Designing an antibody Fv against an Azonexus heavy-metal-associated domain

The target was a heavy-metal-associated domain-containing protein from Azonexus, possibly just one domain of the full protein.

Target sequence: MHRQLFKVGGLNDIHRMQMLTSAIQDLPSVTHIDISLESSEVDVEHGNFVSPEEILQAIVDAGFDAEYTAH

The binder was an antibody Fv, with heavy (HC) and light (LC) variable domains each numbered sequentially.

Starting sequences: VH: QVQLQQPGAELVKPGTSMKLSCKASGYSFTFSYMHWVKQRPGQGLEWIGMIYVRYDDTKYNENFKSKATLTVDKSSSTAYMQFSSLTSEDSAVYYCVRVTYSRARFGGATPYWGQGTTLTVSS VL: DIVLTQSPASLAVSLGQRATISCRASESVTKGYVVKLHWYQQKPGQPPKLLIFRGSILESGIPVRFSGSGSRTDFTLTINPVEADDVATYYCHQYKSLSWTFGSGTKLEIK

In silico complex, binder last:
Amino acid sequence: MHRQLFKVGGLNDIHRMQMLTSAIQDLPSVTHIDISLESSEVDVEHGNFVSPEEILQAIVDAGFDAEYTAH
Amino acid sequence: QVQLQQPGAELVKPGTSMKLSCKASGYSFTFSYMHWVKQRPGQGLEWIGMIYVRYDDTKYNENFKSKATLTVDKSSSTAYMQFSSLTSEDSAVYYCVRVTYSRARFGGATPYWGQGTTLTVSS
Amino acid sequence: DIVLTQSPASLAVSLGQRATISCRASESVTKGYVVKLHWYQQKPGQPPKLLIFRGSILESGIPVRFSGSGSRTDFTLTINPVEADDVATYYCHQYKSLSWTFGSGTKLEIK
Repeated sequence: MHRQLFKVGGLNDIHRMQMLTSAIQDLPSVTHIDISLESSEVDVEHGNFVSPEEILQAIVDAGFDAEYTAH
Repeated sequence: QVQLQQPGAELVKPGTSMKLSCKASGYSFTFSYMHWVKQRPGQGLEWIGMIYVRYDDTKYNENFKSKATLTVDKSSSTAYMQFSSLTSEDSAVYYCVRVTYSRARFGGATPYWGQGTTLTVSS
Repeated sequence: DIVLTQSPASLAVSLGQRATISCRASESVTKGYVVKLHWYQQKPGQPPKLLIFRGSILESGIPVRFSGSGSRTDFTLTINPVEADDVATYYCHQYKSLSWTFGSGTKLEIK
């Protein structure tokens, strides 16, 4: 099991949070998503049938600025 | 524009091994998932397995684990399904189905179906 | 495996009437707000054609007389009004698991 933390810009209301969550939840092998509005971070737990690069692309395609960050 | 090229028809004798091809054209082959689906004449759709192209990781339907082996050749953007020892029960149309990460609209896994290969195993 | 039970197996409908096709899953195919179920139309000699993705979203180029509804385990495809071009077999498909499953199909005919 792998975990990747992202810093995400544009998380400014519940609607945007639902959009982000849904974009990541559609990917295969995603097991857990934790969003912190206070720190603007998203922590994603995933298996081997998805890559951090695809998760980042999902976030960007949903209309958010995003980058990898460390735990 | 995503396209998948499959041979239209194959006629083979029982006991033969063979390899079906599915050549993808389009962007980001390494970020895609290739699924294979069987359909016997007049029957429904049966999932065989999938390969995650980025890592060559596979998952199979238990009923097909001893029948089929899925591989990819990344340099030619081609997915393959290898059959062991064919029988008349293997006569069907075989589809490759590419699932790619779509842009922005709903974030959805978008399936792209090949035209299918009609395999006839004549006894 | 997630079993999809489709009903009816066949359906004959007069032109201009409503057709309703059901798909029931043995466990939820919804994750959070994401319904991981598609509907396809298949005509003889052709691959399945995507109609409705994620339970209710109409694919580009598909007429608005097709609609999908449902969540979790119970899903409905509605064709209203039915036209001659709609003669086909219809399948539901779950992708919540990487081990895909399909409904057994519903053949639609015109009476």

The site spanned two target helices, one carrying Q18, S22, Q25 and D26 and the other E53 and E54, plus loop residues around P28 and F49. LC mostly faced the first helix, while HC covered the second and the F49 loop. Nothing here was measured; all structures and binding effects were predicted. Each round started from the best design so far, called the parent.

In round 1, the calculations indicated that HC Y55R favored complex formation. The tyrosine, in CDR-H2, had rested against target S51, whereas the arginine only grazed N48. Elsewhere, HC A109 lost its backbone hydrogen bond to target D26, but LC R54 gained a salt bridge to D26 and the HC R103 backbone bonded to target D61. The benefit may have come from these distant adjustments, or from added positive charge near an acidic surface. This design became the parent.

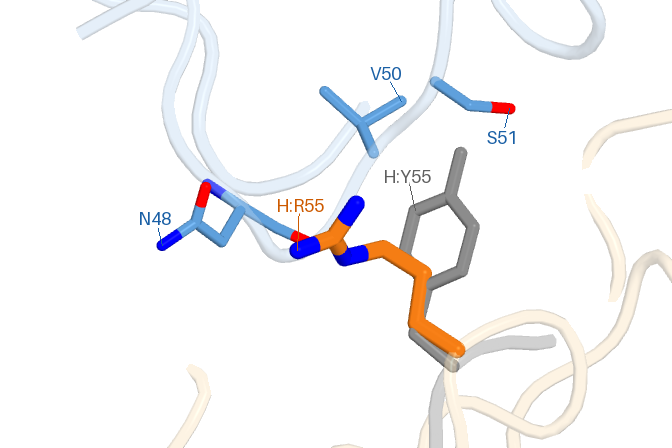
HC Y55R near target N48, V50 and S51, with the old side chain gray, the new one orange and target residues blue. The close-ups each come from a single predicted structure, whose polar contacts are dashed; the discussion ignores those that don't recur across predictions.

In round 2, the complex bearing HC Y33D/R103Y and LC Y33P was predicted to be far looser than the parent's. HC Y33 had lain against target P28 and hydrogen-bonded to the F49 backbone, HC R103 had bonded to D61, and LC Y33 had touched Q18. The variant could not be placed reliably on the target. An aspartate near target E54 and a proline constraining CDR-L1 were both plausible liabilities, but their effects could not be separated.

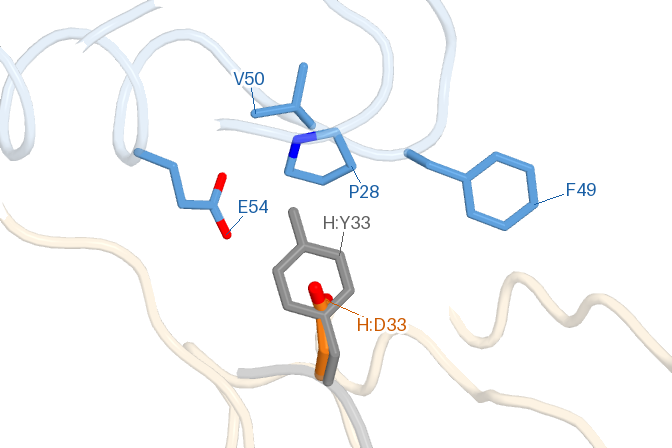
HC Y33D, with the variant overlaid on the parent's pose, near target P28, F49, V50 and E54.

In round 3, the predicted effect of HC T58W with LC V34Y was a large reduction in binding. HC T58 had only skimmed target F49, while LC V34 had fitted against S22, Q25 and D26 on the first helix. No dependable binding pose emerged. Both replacements added considerable bulk, and crowding at the valine's site was one possible explanation.

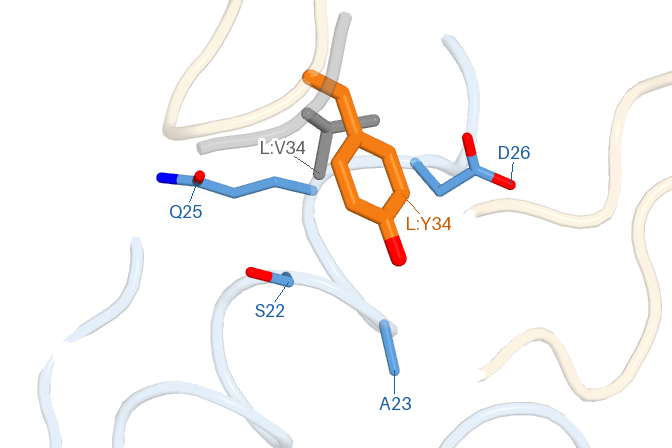
LC V34Y beside target S22, A23, Q25 and D26.

For round 4, think of HC Y33R/Y101F with LC G32N as a large downgrade to predicted binding. HC F101 kept the tyrosine's contacts with target D26, L27 and P28, and LC N32 added a hydrogen bond to Q25. HC R33, however, gave up P28 and the F49 backbone and merely brushed D26. The pose shifted, with HC M50 leaving target F49 and HC Y52 leaving V50 and S51. The lost contacts pointed toward HC position 33, though it was not tested alone.

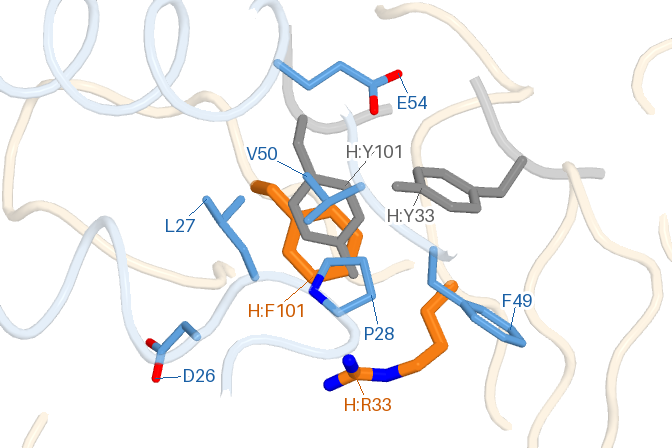
HC Y101F/Y33R with target D26, L27, P28, F49, V50 and E54.

Round 5 examined HC D57N/T100I with LC Y33Q. Predicted binding was enhanced. HC N57 stayed against target F49 and added a hydrogen bond to the N48 backbone; an amide can donate such a bond where a carboxylate cannot, and it also removed a negative charge. HC position 100 made no lasting target contact before or after, and LC Q33 traded Q18 for slight contact with S22 and Q25. Meanwhile, the HC R54 salt bridge moved from target E53 to E54. The asparagine offered the clearest rationale, but credit belonged to the set, and all three were carried forward.

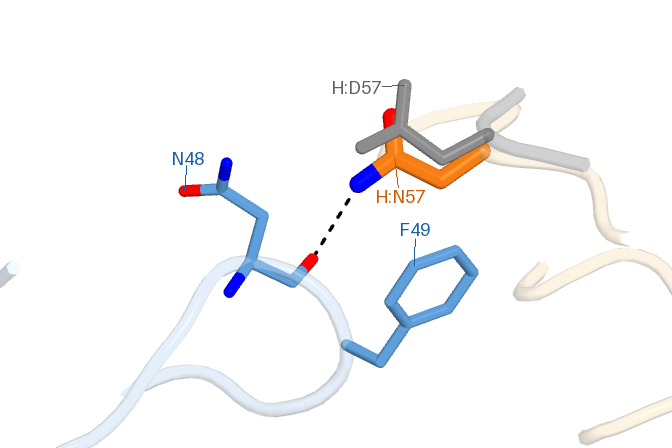
HC D57N beside target N48 and F49.

In round 6, HC R54F/G108K boosted predicted affinity. The phenylalanine gave up the salt bridge to target E54 and settled against S51 and E53. HC Y33 now touched and hydrogen-bonded to E54, and HC R55 swapped a bond to S51 for one to the N48 backbone. HC G108 had grazed target D26, but the lysine had no persistent partner. Possibly the tyrosine served E54 better than the arginine had, while the lysine preserved the overall charge. The pair entered the parent together.

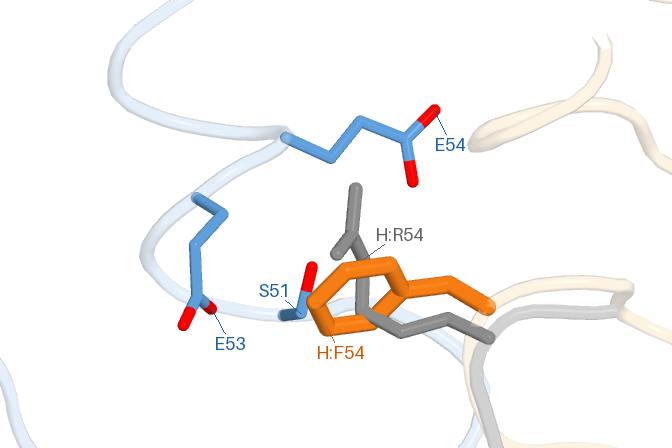
HC R54F near target S51, E53 and E54.

In round 7, the calculations indicated that HC Y101Q strongly disfavored complex formation. This CDR-H3 tyrosine had covered target L27 and P28, whereas glutamine made only glancing contact with A23, L27 and D61. HC S102 also lost target Q57 and A58, and HC Y33 lost its packing with F49. A flexible polar side chain was probably a poor substitute for a ring on this hydrophobic patch.

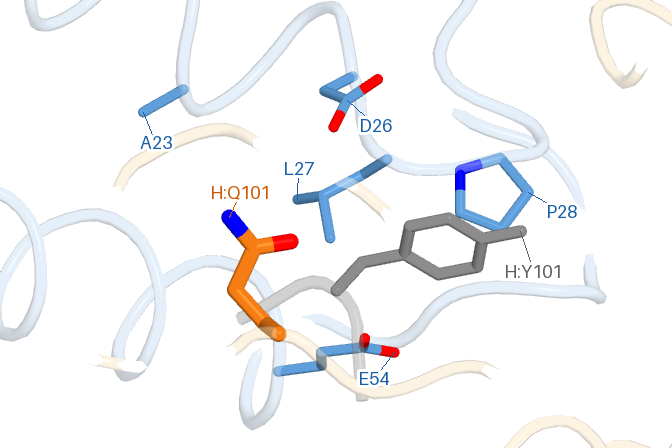
HC Y101Q among target A23, D26, L27, P28 and E54.

In round 8, the complex bearing HC T58M and LC Y95M was likely about as tight as the parent's. HC position 58 still only skimmed target F49. LC Y95 had touched and hydrogen-bonded to D26, and methionine did neither. Among other rearrangements, LC K36 gained a salt bridge to D26 and HC S102 a hydrogen bond to Q57, which may have offset the loss. The parent was kept.

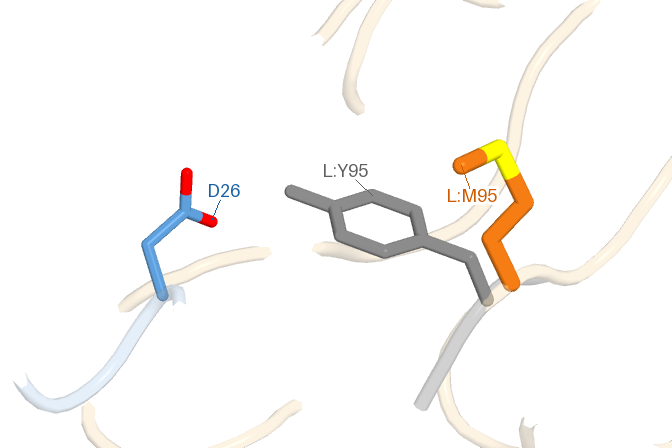
LC Y95M near target D26.

In round 9, the predicted effect of HC Y33R/S102R with LC K31I was a large reduction in binding. This time HC R33 retained target P28 and the F49 backbone bond and formed a salt bridge with E54, but it lacked the tyrosine's packing against F49 and E54. HC R102 kept Q57 but lost A58, and LC I31 exchanged the lysine's bond to the V30 backbone for contact with Q25. The blame could not be assigned, but a new salt bridge did not rescue the combination.

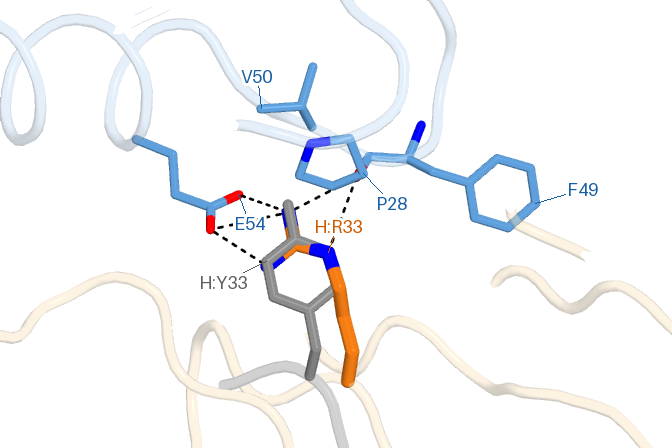
HC Y33R with target P28, F49, V50 and E54.

For round 10, think of HC R103L as roughly neutral for predicted binding. The arginine had lain along target Q57 and formed a salt bridge with D61, while leucine scarcely reached D61. That ion pair apparently added little, perhaps because it was exposed to water. The parent stayed unchanged.

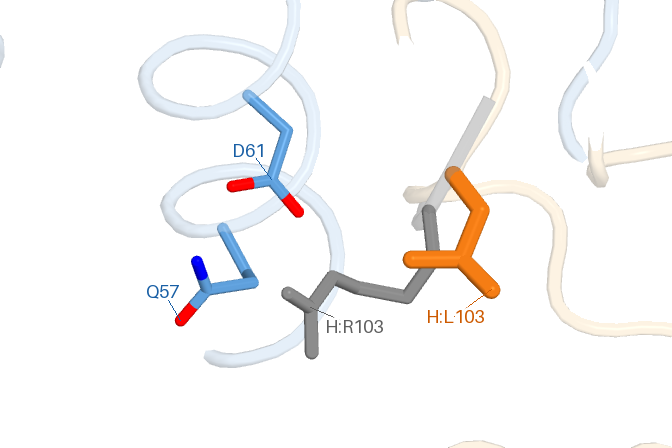
HC R103L near target Q57 and D61.

Round 11 examined LC K36S. Predicted binding was greatly diminished. The CDR-L1 lysine had rested against target D26 and hydrogen-bonded to the backbone of Q25, D26 and L27, where the first helix ends. Exposed carbonyls at a helix end suit an ammonium group, and serine was presumably too short to reach them. It made no sustained contact, and a new bond from LC K31 to the Q25 backbone did not compensate.

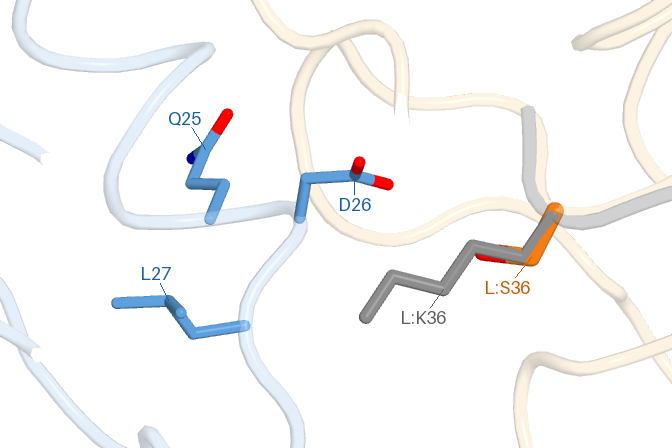
LC K36S beside target Q25, D26 and L27.

In round 12, HC F31H/Y52K with LC G32Q severely compromised predicted affinity. HC F31 had lain across target E53, E54 and Q57, and HC Y52 had contacted F49, V50 and E54 while hydrogen-bonding to S51 and E54. LC G32 had only brushed Q25. With no trustworthy pose for the variant, losing the well-connected tyrosine was a reasonable but unproven explanation.

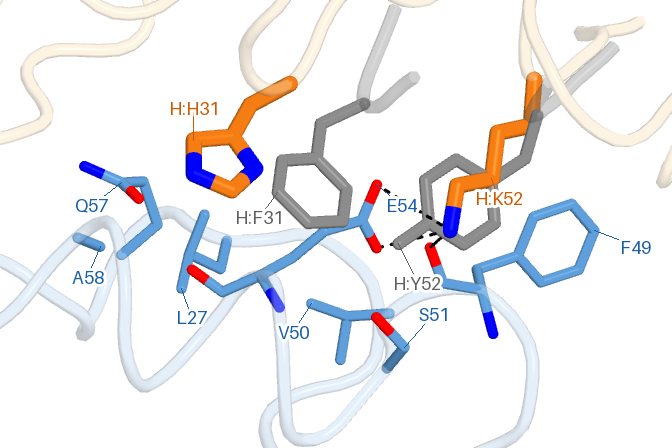
HC Y52K/F31H with target L27, F49, V50, S51, E54, Q57 and A58.

In round 13, the calculations indicated that HC F31M/N57V with LC K36R strongly disfavored complex formation. HC M31 kept only target E54, and HC V57 retained F49 but lost the N48 backbone bond. LC R36 formed a salt bridge with D26 in place of the lysine's backbone bonds, while LC V34 lost S22 and Q25. Together with round 11, this suggested that the lysine's fit mattered beyond its charge, although the HC replacements may also have contributed.

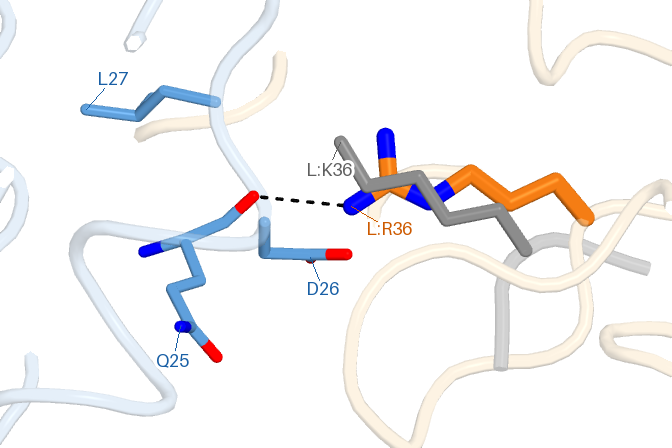
LC K36R beside target Q25, D26 and L27.

In round 14, the complex bearing HC K59F/Y101W was likely looser than the parent's. HC F59 contacted target F49 as the lysine had, and HC W101 kept L27 and P28 and added D26. However, HC S102 lost target A58 and LC L98 lost P28. The larger ring may have nudged its neighbors aside, or the lost lysine may have mattered.

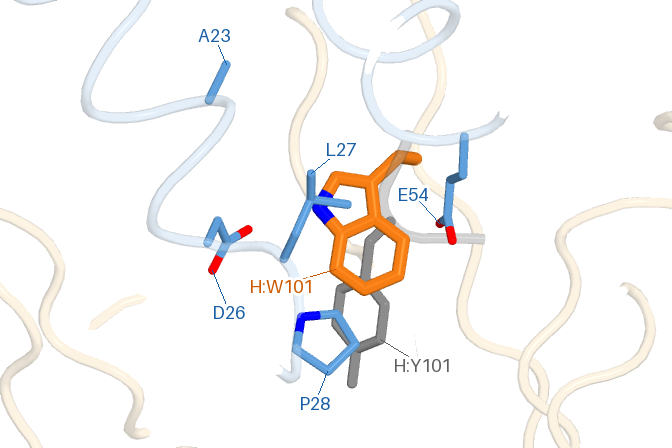
HC Y101W among target A23, D26, L27, P28 and E54.

In round 15, the predicted effect of HC Y52N was a large reduction in binding. The tyrosine had bridged the target's F49 loop and E54 through both packing and hydrogen bonds, and without it no reliable pose was found. Asparagine can hydrogen-bond but probably lacked the necessary reach and surface, consistent with round 12.

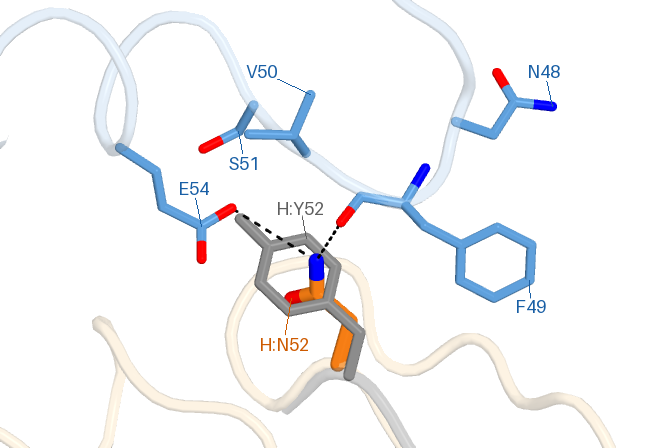
HC Y52N near target N48, F49, V50, S51 and E54.

The best design overall came from round 6 and carried HC R54F/Y55R/D57N/T100I/G108K and LC Y33Q. Its predicted binding was far better than the starting design's, and its interface was modelled with confidence.

Final sequences: VH: QVQLQQPGAELVKPGTSMKLSCKASGYSFTFSYMHWVKQRPGQGLEWIGMIYVFRDNTKYNENFKSKATLTVDKSSSTAYMQFSSLTSEDSAVYYCVRVIYSRARFGKATPYWGQGTTLTVSS VL: DIVLTQSPASLAVSLGQRATISCRASESVTKGQVVKLHWYQQKPGQPPKLLIFRGSILESGIPVRFSGSGSRTDFTLTINPVEADDVATYYCHQYKSLSWTFGSGTKLEIK

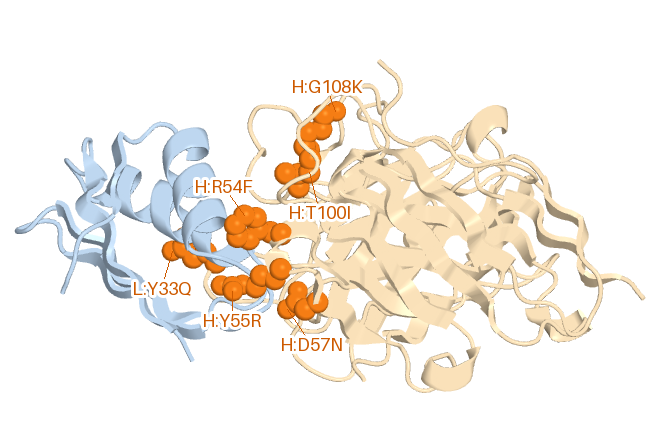
The final complex, with the target pale blue, the binder pale orange and side chains that differ from the start as orange spheres.

For this target, the predictions favored three anchors, each supported by a single replacement: tyrosine at HC 52 against the target's F49 loop and E54, a ring such as tyrosine at HC 101 over L27 and P28, and lysine at LC 36 at the helix end around D26. Short or non-aromatic polar substitutes at these positions are best avoided. Combined replacements gave weaker support for keeping HC Y33, HC F31 and a compact LC V34. In CDR-H2, the predictions favored arginine at HC 55 and, as parts of combinations, phenylalanine at HC 54 and asparagine at HC 57. HC R103 and LC Y95 looked more negotiable. Despite the acidic surface, the predictions argued against giving up close packing or backbone hydrogen bonds just to gain a salt bridge.